Designing a minibinder for a Chitinophaga DUF2004 protein

How does a small protein grip a surface where charged and oily groups lie side by side? Burying a charge costs it its water, so it usually needs a partner, while a hydrophobic patch needs a cover of the right shape. This site on a DUF2004 domain-containing protein from Chitinophaga poses both problems across its strands, helices and loops.

Target sequence: MQHSLPHFGEINREQLEEYYSVTTAAGINLDLNFEYARIEVDNAEVLGEWLNSIEQLDMQNRAALQQDFEIGEGETREYFRFYIEELQEERMASLVEGANSDQEKAAILLSKLKLRRVGFYPDGKYGTTSYAIFDYTTDIDGWSGDQLLVVKRDAAREIIEIVMES

Starting minibinder, 88 residues: MVRYARLRLDRENGVLIIKIWDEGTERKLAIMYIYKDNKVKVGNATFTVPAEDKEDFIIDVLREYGVPEEKIKRKMKVIRYFLKKLSE

The two are predicted to dock like this:
Amino acid sequence: MQHSLPHFGEINREQLEEYYSVTTAAGINLDLNFEYARIEVDNAEVLGEWLNSIEQLDMQNRAALQQDFEIGEGETREYFRFYIEELQEERMASLVEGANSDQEKAAILLSKLKLRRVGFYPDGKYGTTSYAIFDYTTDIDGWSGDQLLVVKRDAAREIIEIVMES
Amino acid sequence: MVRYARLRLDRENGVLIIKIWDEGTERKLAIMYIYKDNKVKVGNATFTVPAEDKEDFIIDVLREYGVPEEKIKRKMKVIRYFLKKLSE
């Protein structure tokens, strides 16, 4: 039973592979992760809606990251502090020179994040409660690192975790 | 076969969690739990590792599970950072 998914094209809903991967024209890696070899049509349609919403969800994620940075106790600020001051031996102050508020500092730093990967887990593969996982990296001075700032969303599209992962 | 590690510090529970993956099979090979005290778990095995030995212990386990030296080198700063934060 063929089903058309954005980015992935036709898939056989009754003979799923465990893993599918594509790279978008913008360079974002998308992957699908299935525990089971079958998916019901309604659930495949929900997945398609998610796949059509990546740009909007990215915008919403970035707003949430901005807020997380501004409260000062969250993972977003720690990610940039760690990345800039511990890994790259560069002071955060030099990168946000000219900013007069935490809001302005966050905007400068978040502009350096790139969305690299969105993973989808429609049927709970690996025991995850995440439906979608968005992996961001920083693009400071051409550095590409293993350090990720990760936004995890559940099946209701709510953000359930912002975490630094290496 | 490319193997790699992902690290996450769970500050609330005082544990550094390190998962080792095989990229080619997408299998999780092992989970390390590095606690604030001298306890370390690798899978179901428990070890006593003093704070000053935890870095070397982690590196040795990564090597044992076949993580390439270049990837281990790139993780050295983050391992030290997370261990520092764990001890705080």

All structures here, and every shift toward stronger or weaker binding, come from computation and have not been checked by experiment. Each variant is built from the best design so far, the parent sequence, and compared with it.

What does K75T/Y81D do in the binder's second helix? K75 hydrogen-bonds to target S166, while Y81 bonds to target E78 and rests against target F82, E86 and M164.

Prediction: The variant ranks far worse and cannot be placed reliably on the target. An aspartate near target glutamates may be repelled, but either mutation could be responsible.

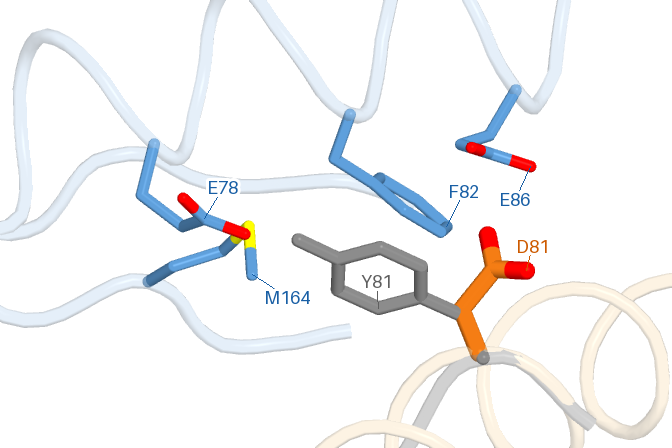
Y81D, overlaid on the parent's pose beside target E78, F82, E86 and M164, with the old side chain gray, the new one orange and the target's residues blue. Each close-up shows one of several predicted models, with close polar atoms joined by dashes; the description keeps to bonds found in a majority of the models.

How about L7S/E26G? In the binder's first strand, L7 pairs backbone to backbone with target S166; in the third, E26 only grazes target Y19.

Prediction: The modelled interaction gets stronger, and this becomes the parent sequence. S7 keeps the pairing, and the G26 backbone bonds to target Y126. Salt bridges appear from binder R6 to target D135 and from binder R27 to target E18, though R6 also nears the positive target R117. Glycine may let the strand settle closer, but the mutations are not tested separately.

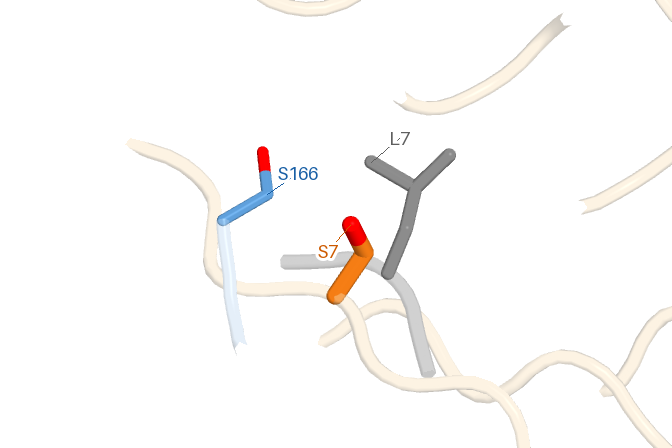
L7S beside target S166.

What follows from G26E/V78I? Binder G26 makes that bond to target Y126, and V78, in the second helix, sits against target F82, Q147 and S166.

Prediction: It is expected to be a weaker binder. I78 additionally reaches target M164, but the bond from position 26 and the binder R27 salt bridge disappear. This fits a benefit from glycine without ruling out a cost from isoleucine.

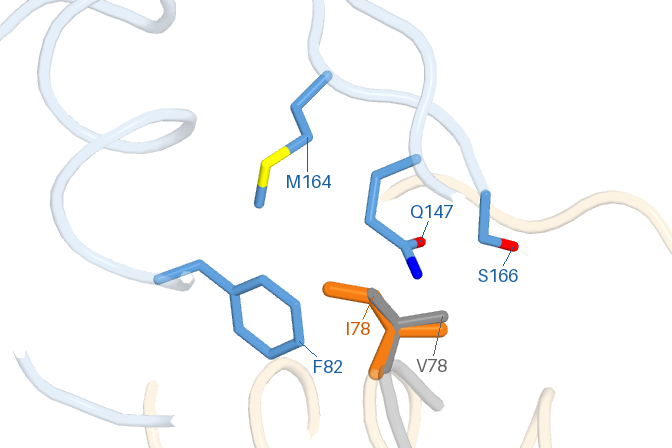
V78I among target F82, Q147, M164 and S166.

How does R6M fare? This first-strand arginine forms salt bridges with target D135 and E165, touches target L148 and lies near target R117.

Prediction: The variant ranks worse. Methionine touches target E165 without pairing its charge, and binder W21, G26 and R27 lose contacts too. The arginine's bridges probably help seat the neighbouring strands.

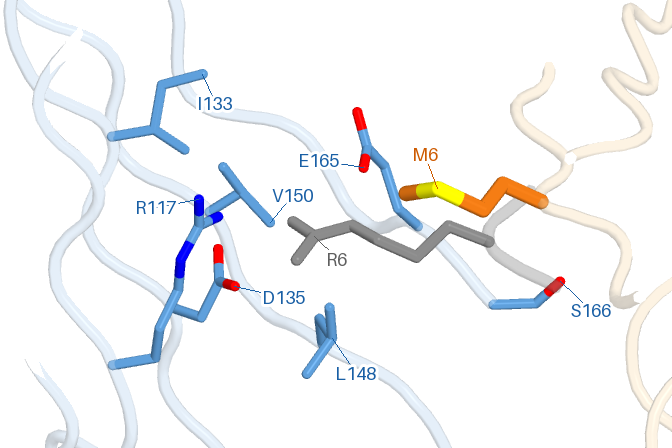
R6M with target R117, D135, L148 and E165.

What about R63K, in the binder's first helix, where arginine has no lasting contact with the target?

Prediction: The ranking is essentially unchanged, and the parent stays. Lysine also remains clear of the target and carries the same charge, which likely explains the result.

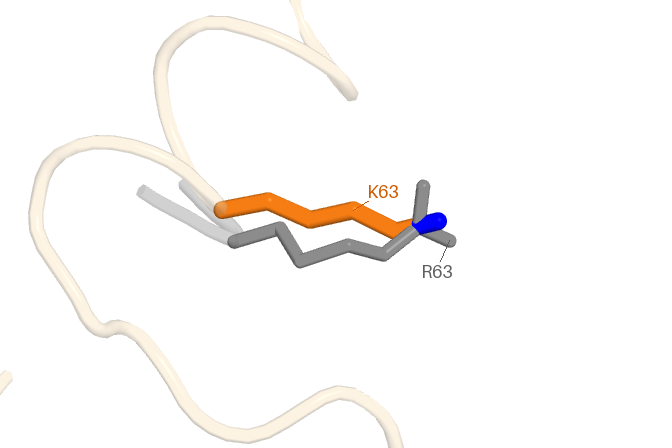
R63K, with no target residue near enough to show.

What happens with K28L? This third-strand lysine lies against target Y126 and bonds to it through the backbone.

Prediction: It is predicted to bind more tightly, and L28 is carried forward. The contacts are the same, so they do not explain the gain. Leucine may simply be a better hydrophobic neighbour for an aromatic ring than flexible, charged lysine.

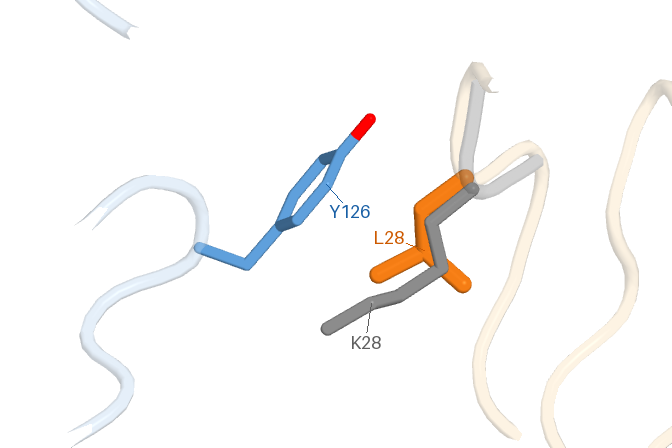
K28L beside target Y126.

And L28I/G43E? Binder L28 touches target Y126 and makes the backbone bond to it, while G43 lies in a loop with no persistent target contact.

Prediction: The modelled interaction gets weaker. I28 still touches Y126 but loses the bond, and E43 finds no partner. Isoleucine branches next to the backbone and may shift the strand, although the added negative charge could also contribute.

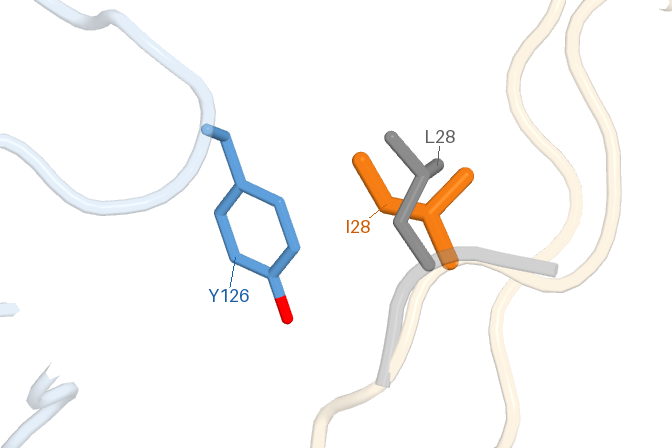
L28I beside target Y126.

What does L28G do, removing the binder side chain that lies against target Y126?

Prediction: This ranks far worse. G28 hardly reaches the ring, and its backbone bond is gone. Elsewhere, binder S7 loses a bond to target S166 and binder Y81 gains one to target R81. Position 28 seems to need a side chain to cover the ring and steady the strand.

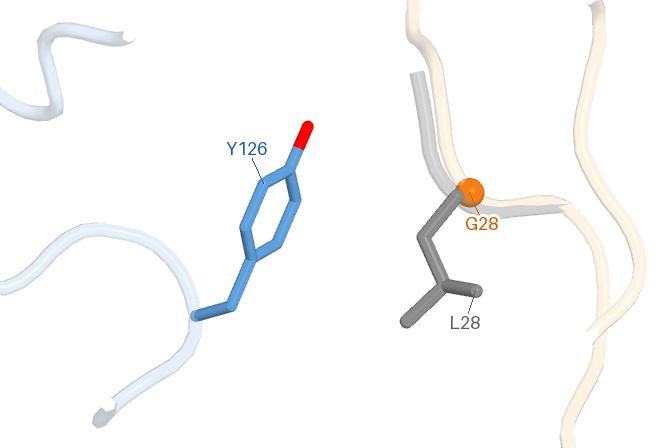
L28G beside target Y126.

Where does R8Q/Y81F land? Binder R8, in the first strand, forms a salt bridge with target E161 and touches V163 and E165, near the target's K152. Binder Y81 bonds to target E78 and contacts target F82 and E86.

Prediction: It is predicted to bind worse. Q8 keeps only the E165 contact, and F81 touches target F82 and M164 with no hydrogen bond. Binder K84 also loses its bridge to target E86. Lost charge pairing is a plausible cause, though neither mutation is isolated.

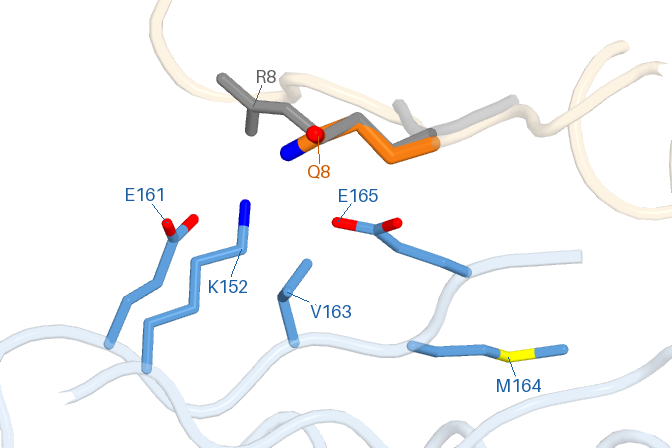
R8Q with target K152, E161, V163 and E165.

What of R6L/R8K? Binder R6 pairs with target D135 and E165, and binder R8 with target E161.

Prediction: The variant is expected to be a much weaker binder. K8 preserves the bridge to E161, whereas L6 touches only target L148. Given R6M, losing the charge at position 6 probably accounts for part of the drop.

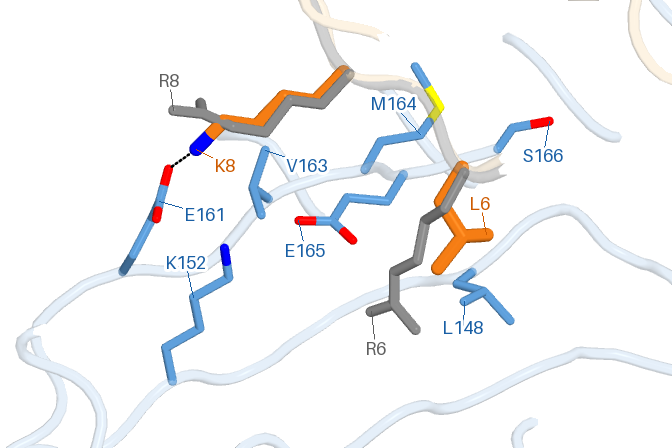
R6L/R8K with target L148, K152, E161, V163 and E165.

How does R6Y/F82E compare? It changes the same bridging R6, along with the binder's second-helix F82, which leans on target M164.

Prediction: It ranks far worse, and no dependable bound arrangement emerges. Removing a positive charge and adding a negative one plausibly suits this acid-rich site poorly, but there are no contacts to check that against.

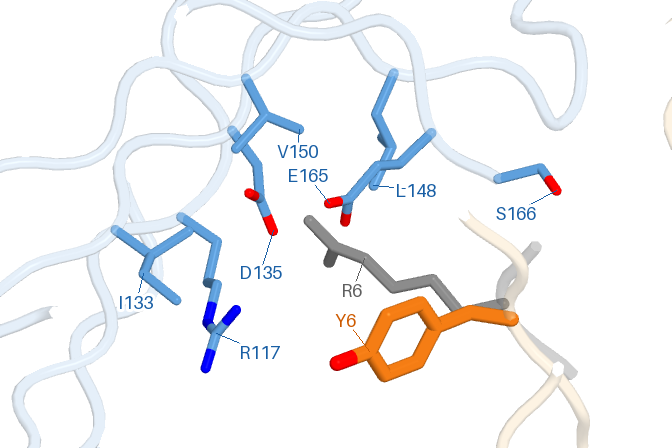
R6Y with target R117, D135, L148 and E165.

What if the pair is R6Y/G26V? In the parent, R6 bridges to target D135 and E165, and the G26 backbone bonds to target Y126.

Prediction: The modelled interaction gets much weaker. Y6 offers E165 a hydrogen bond but no salt bridge, V26 only brushes Y126, and binder L28 no longer rests on that ring. Both mutations may contribute, since each disturbs its own patch.

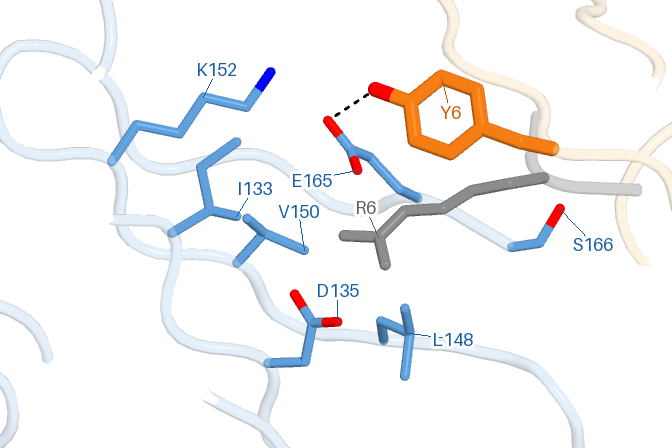
R6Y with target D135, L148, K152 and E165.

What does Y81V do alone? The binder's tyrosine bonds to target E78 and lies against target E78, F82 and E86.

Prediction: It ranks about the same, so the parent keeps Y81. V81 retains only the contact with target F82, but binder F82 and K85 now touch that ring too, and binder V78 reaches target L87. The tyrosine's hydrogen bond appears dispensable here, perhaps because nearby packing compensates.

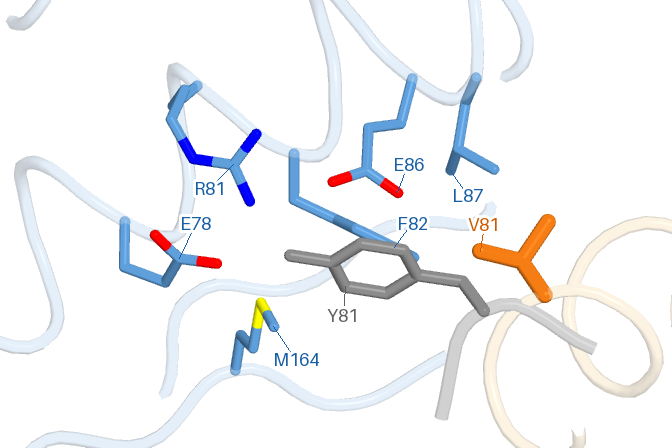
Y81V among target E78, R81, F82, E86 and L87.

And R6M/Y81S? Binder R6 holds target D135 and E165, while binder Y81 meets target E78, F82 and E86.

Prediction: This variant is predicted to bind far more weakly. M6 touches target L148, E165 and S166 without salt bridges, S81 touches only target F82, and binder K84 loses its bridge. The drop is larger than for R6M in an earlier parent, suggesting that small, polar serine substitutes less well than valine.

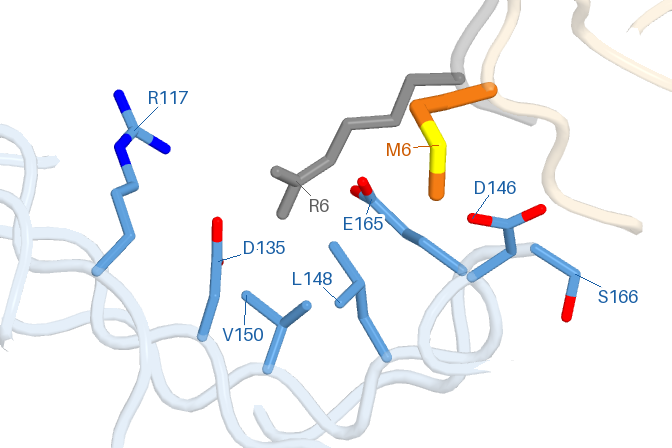
R6M with target R117, D135, L148, E165 and S166.

What comes of G24I, at a binder loop glycine that just skims target Y19?

Prediction: The modelled interaction hardly changes, and the mutation is not kept. Isoleucine also only skims Y19, so its extra hydrophobic surface probably goes unused.

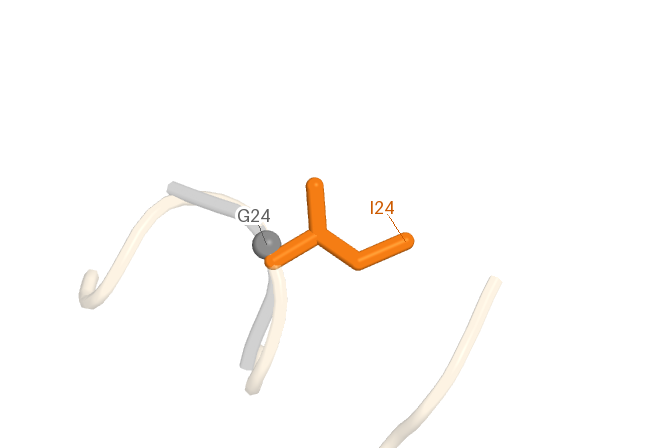
G24I, with no target residue close enough to draw.

How does S7L/M32V fare? Binder S7 pairs with the backbone of target S166 and makes a further hydrogen bond to that residue. M32, in the third strand, has no regular target contact.

Prediction: It ranks better and becomes the parent sequence. L7, the starting residue, keeps the backbone pairing and nestles against S166, while V32 stays off the target. The contacts do not settle the cause, which could be leucine's packing or an effect of valine within the binder.

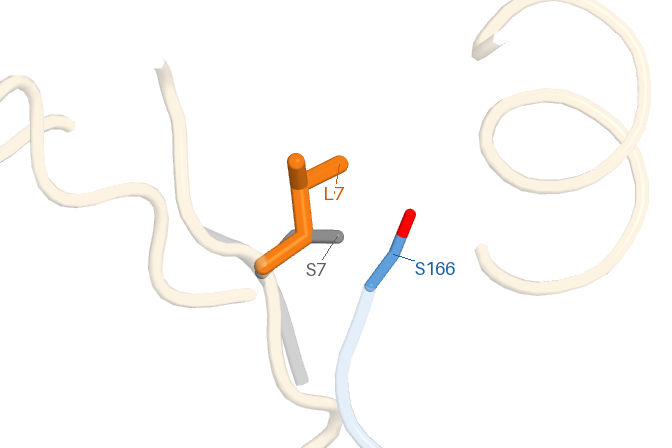
S7L beside target S166.

What does K75M/Y81F do? Binder K75 bonds to target S166, and binder Y81 now bonds to target E78 and R81 while touching target F82 and E86.

Prediction: It is predicted to bind far worse. M75 loses hold of the target, and F81 keeps the packing without the hydrogen bonds. Since Y81V is tolerated in the previous parent, suspicion falls on losing K75, though that position is never changed alone.

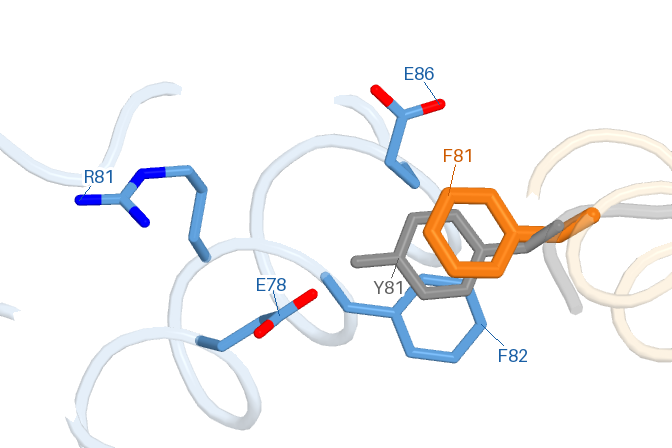
Y81F among target E78, R81, F82 and E86.

The best design overall is the S7L/M32V variant, which differs from the start by E26G/K28L/M32V. It ranks far better than the start, and its interface is predicted with confidence.

Final sequence: MVRYARLRLDRENGVLIIKIWDEGTGRLLAIVYIYKDNKVKVGNATFTVPAEDKEDFIIDVLREYGVPEEKIKRKMKVIRYFLKKLSE

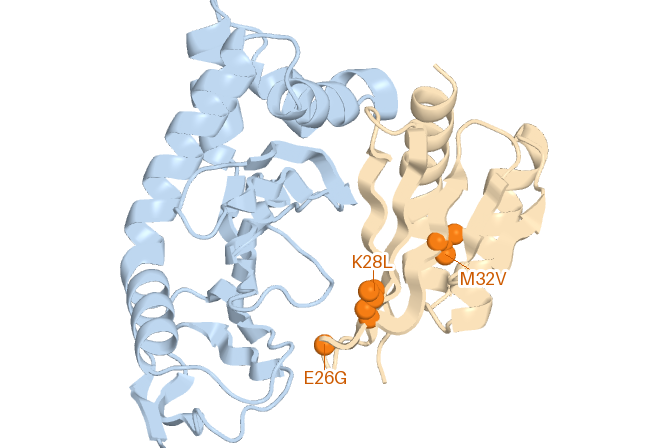
The final complex, with the target pale blue, the binder pale orange and the side chains that differ from the start as orange spheres.

So what does this target want? On the binder's first strand, the predictions favor arginine at position 6 for target D135 and E165, backbone pairing from position 7 to target S166 and, less certainly, a positive side chain at 8 for target E161. Around target Y126, they favor leucine at binder position 28 and probably glycine at 26, with binder W21 also on the ring and R27 reaching target E18.

On the second helix, the favored designs keep lysine at 75 for target S166 and hydrophobic side chains at 78 and 82 against target F82 and M164, while position 81 accepts tyrosine or valine. The predictions argue against uncharged residues at 6 and against glycine at 28. On evidence from paired mutations only, they also discourage isoleucine at 28, serine at 81 and acidic residues at 81 or 82.